# Fitting a nanobody to a charged site on nucleoside 2-deoxyribosyltransferase

A surface that mixes acidic and basic side chains is a difficult partner, because a charge that complements one residue may repel its neighbor. The largely helical site considered here, on a bacterial nucleoside 2-deoxyribosyltransferase, posed that problem for a nanobody.

Target sequence: MRYYIAYKFLDSDKEILKKRLGIISDMIEETGNTAFIFYRDTQNRGAISTPTDQIIRQAFIEVKKSDIIVAFIESGEKSEGMLLEVGYAKALGKKLVLLIRKWIDLRFLRALADEIIEFDTIEDMEIKKQLQFVITHQLIKY

Starting nanobody: QVQLVESGGGLVQAEGSLRLSCLVSGDTSNYYSLGWYRQAPGKQREFVARIDDKGITSYADSVRGRFTISKDNSKKTLYLQMGSLQPEDTAVYYCRLNDGFYYWGQGTQVTVSS

Structure prediction before any mutation:
Amino acid sequence: MRYYIAYKFLDSDKEILKKRLGIISDMIEETGNTAFIFYRDTQNRGAISTPTDQIIRQAFIEVKKSDIIVAFIESGEKSEGMLLEVGYAKALGKKLVLLIRKWIDLRFLRALADEIIEFDTIEDMEIKKQLQFVITHQLIKY
Amino acid sequence: QVQLVESGGGLVQAEGSLRLSCLVSGDTSNYYSLGWYRQAPGKQREFVARIDDKGITSYADSVRGRFTISKDNSKKTLYLQMGSLQPEDTAVYYCRLNDGFYYWGQGTQVTVSS
């Protein structure tokens, strides 16, 4: 299955974010699935600014190609792009996995989630086990 | 610029062994993982093995117990020791570095004959 990873780009430490997204991608790939990360897997990796409507339209194309959306949430700050991607995915009947730092209260995203995995740190072996269990036991019916 | 060059592929009989090497050059100071992937004709590229920056390894179920990933930091080389090879292991094997971007080698052909 193909997993679209939604994340907050604006105001993030880009090197830390890239490492954490790489960890999530590796965990998914170990189960025989594929992960899509917009900054990594598109041709325009920040070299030239793409107009906002073209970015979200390309993201919607990639969400439609995917079977599952993973929303990776490290802060309580809203991401307009992530919210639009999740809304579109749910309208298409896609499953939502919420990978969220403990104590963050994003009630609408939590209400839409089919699976919720809470973490203190994404490098934790228990988070790896939880994510891979969800992939192999909770989502295999797709 | 990161570059990856695989070597050590070839033709081997079933139950045989082969060792693949991947020379990593360029700026590699801040990677998360190194890995091996393979692609058989008409199939998607699939995960084989991974080793992270702390030395923790993972394997696909299809190769667990038969393949061993390792690295030699002084030689900047990633290895895949493949044992008990079967015809279904026939593929192009690719080395990958993940530092938030994916960097791929050119691939090396492994062919296992019955």
């Amino acid at each position: 299955m193909r997993y679209y990873i939604a994340y907050k780009f604006l105001d993030s430490d880009k090197e830390i974010l890239k490492k954490r997204l790489g960890i999530i991608s590796d965990m998914i790939e170990e189960t025989g699935n594929t992960a899509f990360i917009f900054y990594r897997d598109t041709q325009n990796r920040g070299a030239i600014s793409t107009p906002t409507d073209q970015i979200i339209r390309q993201a919607f194309i990639e969400v439609k190609k995917s079977d599952i959306i993973v929303a990776f949430i490290e802060s309580g700050e809203k991401s307009e792009g992530m919210l639009l991607e999740v809304g579109y995915a749910k309208a298409l009947g896609k499953k939502l996995v919420l990978l969220i730092r403990k104590w963050i209260d994003l009630r609408f995203l939590r209400a839409l989630a089919d699976e919720i995995i809470e973490f203190d740190t994404i490098e934790d072996m228990e988070i790896k086990k939880q994510l891979q269990f969800v992939i192999t036991h909770q989502l295999i019916k797709y | 610029q990161v570059q990856l060059v695989e070597s050590g592929g070839g033709l081997v009989q079933a139950e045989g062994s082969l060792r693949l090497s991947c020379l990593v050059s360029g700026d590699t100071s801040n990677y998360y993982s190194l890995g091996w992937y393979r692609q058989a004709p008409g199939k998607q590229r699939e995960f084989v093995a991974r080793i992270d920056d702390k030395g923790i390894t993972s394997y696909a179920d299809s190769v667990r117990g038969r393949f061993t990933i390792s690295k030699d930091n002084s030689k900047k080389t990633l290895y895949l020791q493949m044992g008990s090879l079967q015809p279904e292991d026939t593929a192009v094997y690719y080395c990958r570095l993940n530092d938030g971007f994916y960097y791929w080698g050119q691939g090396t052909q492994v062919t296992v004959s019955s």

All structures and binding outcomes here were computed, not measured. Each trial made one mutation in the parent sequence, meaning the best design up to that point. Nanobody residues are numbered sequentially, not by an antibody scheme.

## Trial 1: R96Y

When mutated by R96Y, the binder was predicted to bind less strongly. The CDR3 arginine had formed salt bridges with target D26 and E29, whereas the tyrosine variant could not be placed reliably on the target. A neutral ring probably could not replace a positive charge beside these acids.

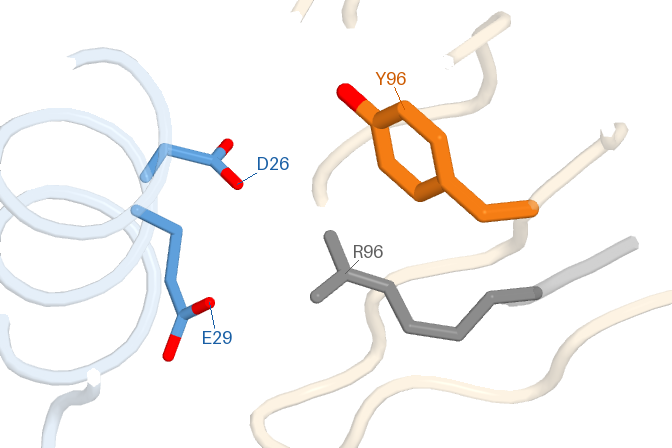
R96Y, with the old side chain in gray, the new one in orange, and target D26 and E29 in blue. Throughout, dashed lines are the polar contacts of just the one model drawn; the text counts only contacts that most of the models share.

## Trial 2: N98K

Bearing N98K, the binder had weaker predicted binding. The CDR3 asparagine had hydrogen-bonded to target D26, and no dependable binding arrangement emerged with lysine. Despite its complementary charge, lysine may have been too long for this position.

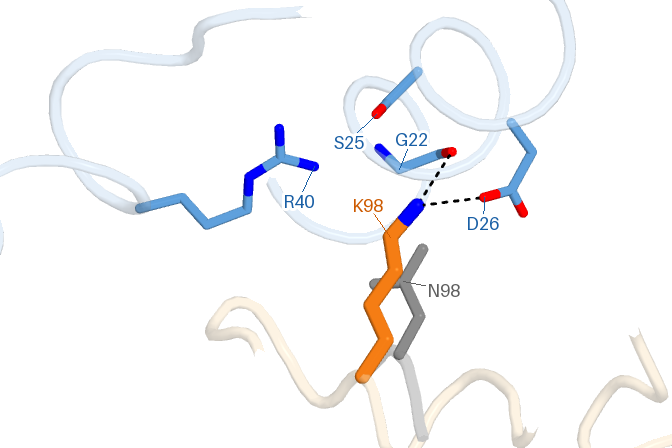
N98K beside target G22, S25, D26 and R40.

## Trial 3: S58R

Relative to the parent sequence, S58R seemed to disfavor complex formation in the model. The CDR2 serine had rested against target E30 and hydrogen-bonded to it and to target K128. The arginine variant's placement was uncertain, leaving the cause unresolved.

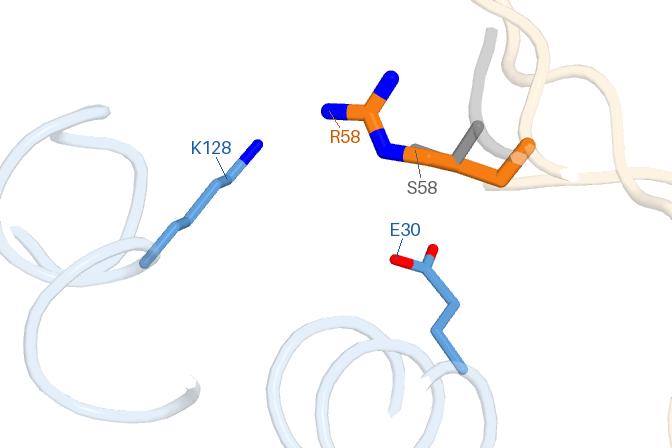
S58R with target E30 and K128.

## Trial 4: S58K

With S58K applied, predicted binding was enhanced. Lysine exchanged the serine's contacts for a hydrogen bond to target Q132. Binder R50 shifted its packing from target D26 to E30 and no longer lay near the like charge of target K128. Binder D99 gained a salt bridge with target K18, and binder Y102 a backbone hydrogen bond to target R45, while binder Y37 lost its bond to target E29.

Since arginine had fared worse here, charge alone could not explain the gain, and lysine's slimmer tip may have fitted more easily. S58K was carried forward.

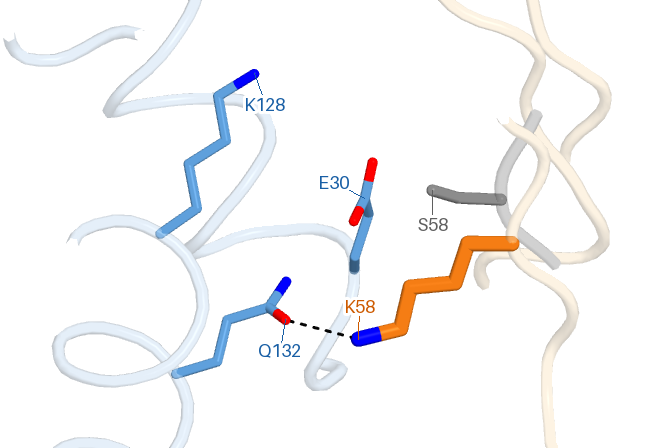
S58K with target E30, K128 and Q132.

## Trial 5: Y103D

Once mutated by Y103D, the binder was expected to hold the target less tightly. The CDR3 tyrosine had leaned on target R45, and the aspartate variant yielded no trustworthy complex. An opposite charge near that arginine apparently did not make up for the ring.

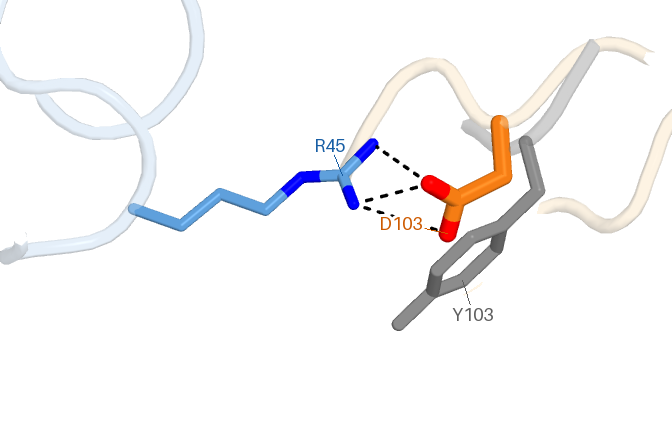
Y103D next to target R45.

## Trial 6: F101I

Carrying F101I, the binder bound less strongly in the prediction. The CDR3 phenylalanine had nestled among target K18, Y39, R40 and R45, but isoleucine reached only R45. The salt bridge from binder D99 to target K18 also disappeared, and nearby hydrogen bonds rearranged. Isoleucine seemingly surrendered packing without offering these basic residues anything in return.

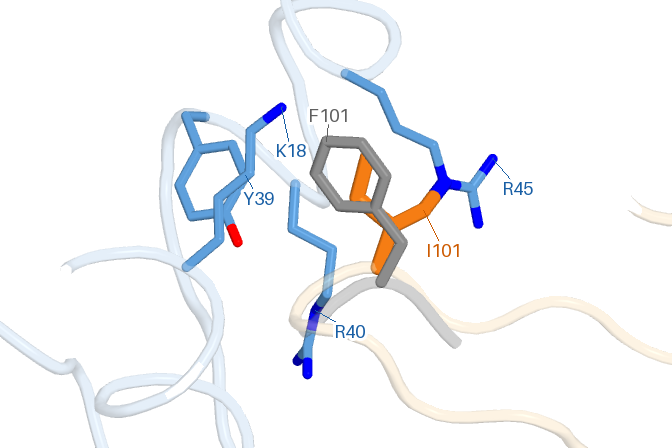
F101I among target K18, Y39, R40 and R45.

## Trial 7: Y32P

Compared with the parent sequence, Y32P appeared to disfavor the modelled complex. Neither residue at this CDR1 position touched the target consistently. Elsewhere, binder N98 and G100 gained contacts, while binder D99 lost its salt bridge to target K18 and binder Y102 its hydrogen bond to target D26. Proline may have acted through loop shape, but the contacts gave no clear explanation.

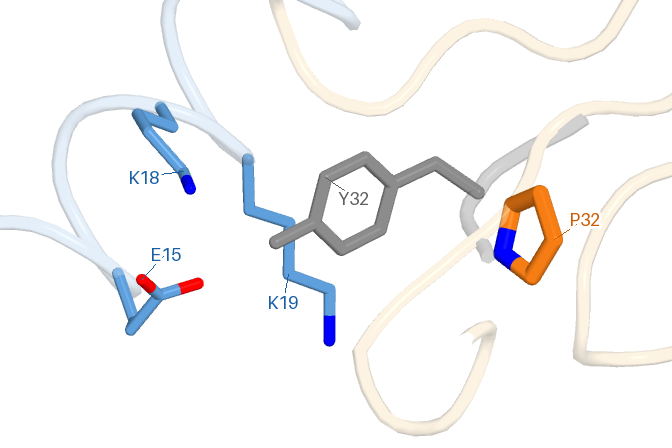
Y32P with target E15, K18 and K19.

## Trial 8: F101E

With F101E in place, computed binding improved. Glutamate replaced the ring's broad packing with a salt bridge to target R45. Binder Y102 and Y103 lost their contacts with that arginine, and binder D99 its pairing with target K18. Unlike isoleucine, glutamate brought a charge suited to this basic patch, which plausibly outweighed the losses. F101E joined S58K in the parent sequence.

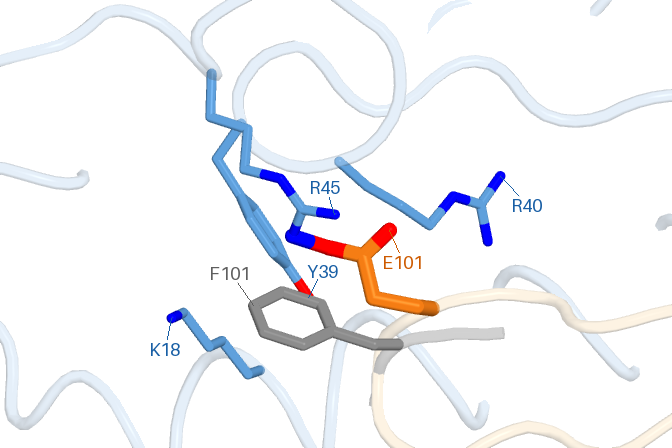
F101E among target K18, Y39, R40 and R45.

## Trial 9: Y32V

When mutated by Y32V, the binder was predicted to bind more strongly. In the current parent sequence the tyrosine lay against target K19, and valine kept that contact while adding target I23. Hydrogen bonds formed from binder N30 to target K19 and from binder Y37 to target E29, although those from binder K58 to target Q132 and binder Y102 to target D26 were lost.

A compact hydrophobic side chain probably fitted the helix surface better, without proline's backbone constraint. Y32V was kept.

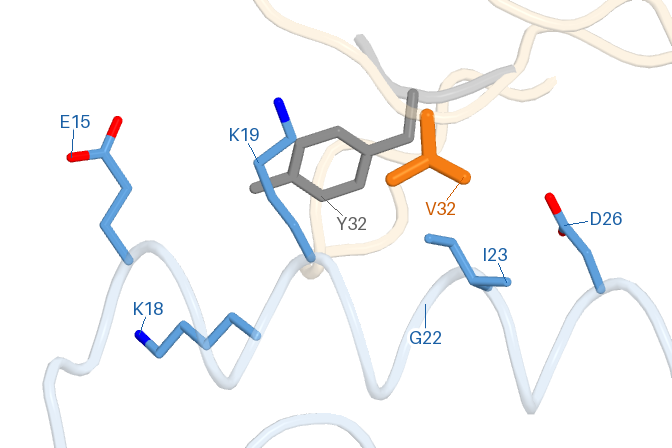
Y32V with target residues including K19, G22 and I23.

## Trial 10: E101Y

Bearing E101Y, the binder showed lower predicted affinity. By now the glutamate formed salt bridges with target K18 and R45 and touched target Y39. Tyrosine hydrogen-bonded to target K18 and lay against target Y39, R40 and R45. Its broader packing apparently counted for less than the lost charge pairing.

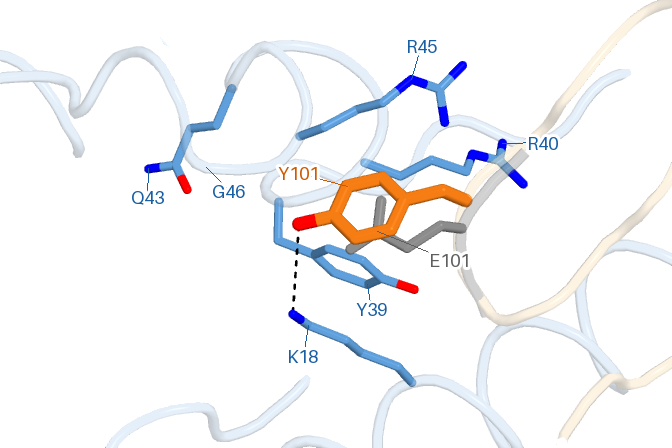
E101Y with target residues including K18, Y39, R40 and R45.

## Trial 11: V32F

Relative to the parent sequence, V32F seemed to disfavor complex formation strongly in the model. Phenylalanine contacted target K18 and K19 but gave up target I23, and binder N30 lost its hydrogen bond to target K19. Together with the earlier tyrosine, this suggested that an aromatic ring was too bulky to sit where valine did.

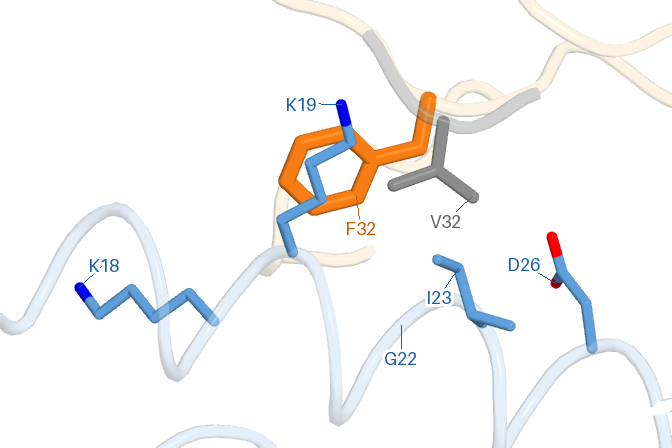
V32F beside target K18, K19, G22, I23 and D26.

## Trial 12: N98Q

With N98Q applied, predicted binding was reduced. Glutamine preserved the hydrogen bonds to target D26 and the backbone of target G22, and also pressed against that glycine. However, binder N30, E101 and Y102 lost contacts with target K19, Y39 and S25, respectively, even as binder R50 gained a salt bridge to target E29. As with lysine, extra length may have disturbed the surrounding fit.

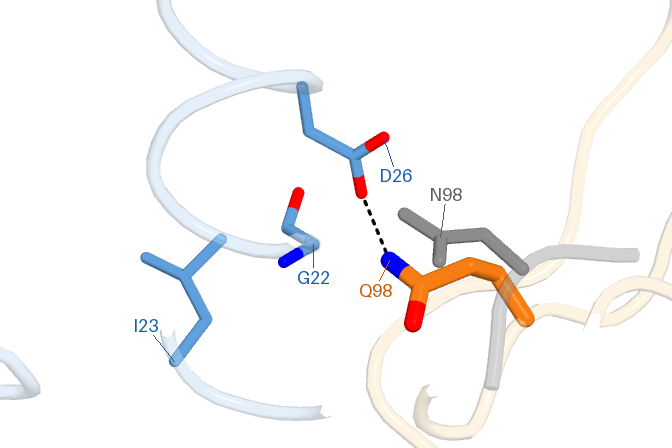
N98Q beside target G22, I23 and D26.

## Trial 13: Y102N

Once mutated by Y102N, the binder was expected to bind more tightly. The CDR3 tyrosine had hydrogen-bonded to target S25, E29 and R40, whereas asparagine merely rested against R40. Binder N98 settled onto target G22, but binder R50 and R96 came near the like charges of target K128 and R40, respectively.

These contacts did not readily explain the gain, though a smaller residue may have eased crowding. Y102N entered the parent sequence.

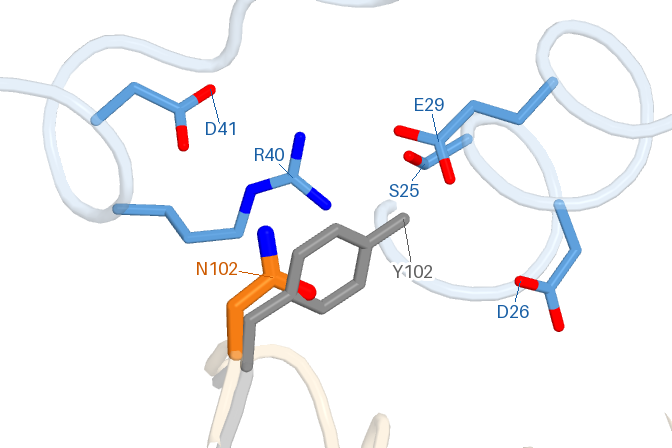
Y102N with target S25, D26, E29, R40 and D41.

## Trial 14: E101D

Carrying E101D, the binder bound with about the same predicted strength. Aspartate retained the salt bridges to target K18 and R45 but no longer touched target Y39, suggesting that charge mattered more than reach. The parent sequence kept glutamate.

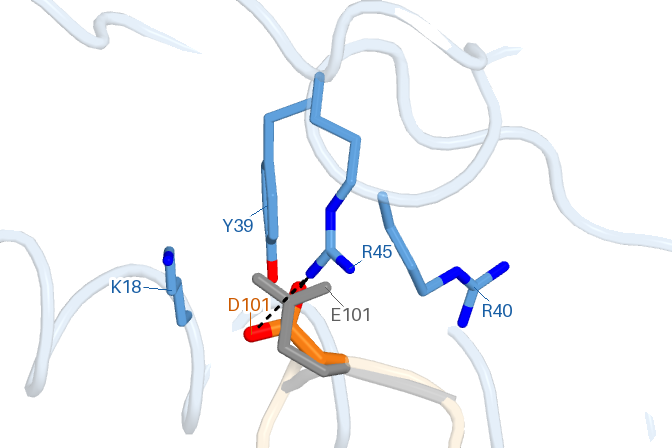
E101D among target K18, Y39, R40 and R45.

## Trial 15: G100A

Against the parent sequence, G100A appeared to disfavor the modelled complex greatly. Alanine preserved this CDR3 position's backbone hydrogen bond to target Y39 and added contact with target K18, while binder D53 gained a salt bridge to target K19. Yet binder N98 and E101 lost their packing against target G22 and Y39, respectively. These modest changes hardly accounted for so large a drop, and the loop may have needed a backbone shape that glycine adopts more easily.

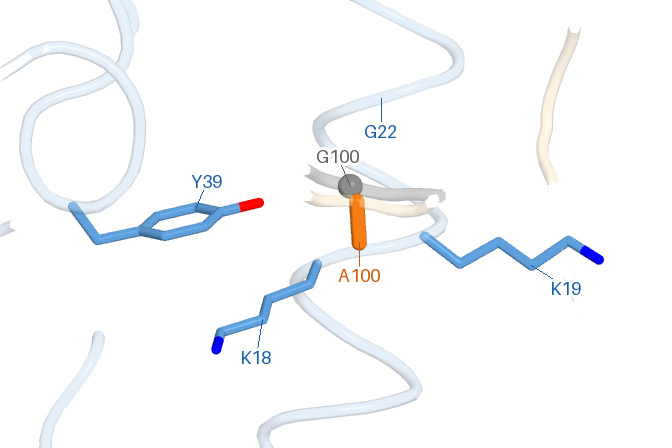
G100A beside target K18, K19, G22 and Y39.

## The final design: Y32V+S58K+F101E+Y102N

The best design combined Y32V+S58K+F101E+Y102N. It was predicted to bind far better than the starting nanobody, and its interface was modelled with confidence.

Final sequence: QVQLVESGGGLVQAEGSLRLSCLVSGDTSNYVSLGWYRQAPGKQREFVARIDDKGITKYADSVRGRFTISKDNSKKTLYLQMGSLQPEDTAVYYCRLNDGENYWGQGTQVTVSS

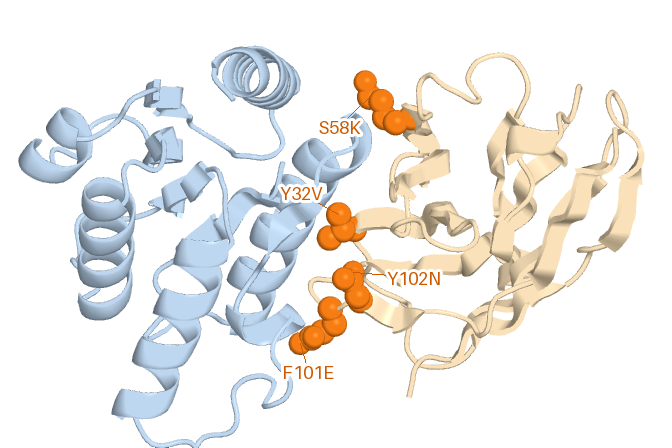
The final complex, with the target in pale blue, the binder in pale orange, and the Y32V+S58K+F101E+Y102N side chains as orange spheres.

## What this target wants from a binder

The predictions favored matching charge patch by patch. The target's acidic D26, E29 and E30 were met by salt bridges from binder R96 and R50, hydrogen bonds from binder S33, Y37 and N98, and packing from binder F47. The target's basic K18 and R45 were best served by an acid at binder position 101, with either glutamate or aspartate suitable.

Elsewhere on the binder, the predictions mostly favored compact residues: valine at 32 against target K19 and I23, asparagine at 98 against target G22 and D26, glycine at 100 beside target Y39, and asparagine at 102 against target R40. Binder position 58 did best with lysine, which ended up against target E30.

The predictions argued most strongly against phenylalanine at binder position 32 and alanine at 100. They also disfavored proline at 32, arginine at 58, tyrosine at 96, longer side chains at 98, uncharged ones at 101 and aspartate at 103.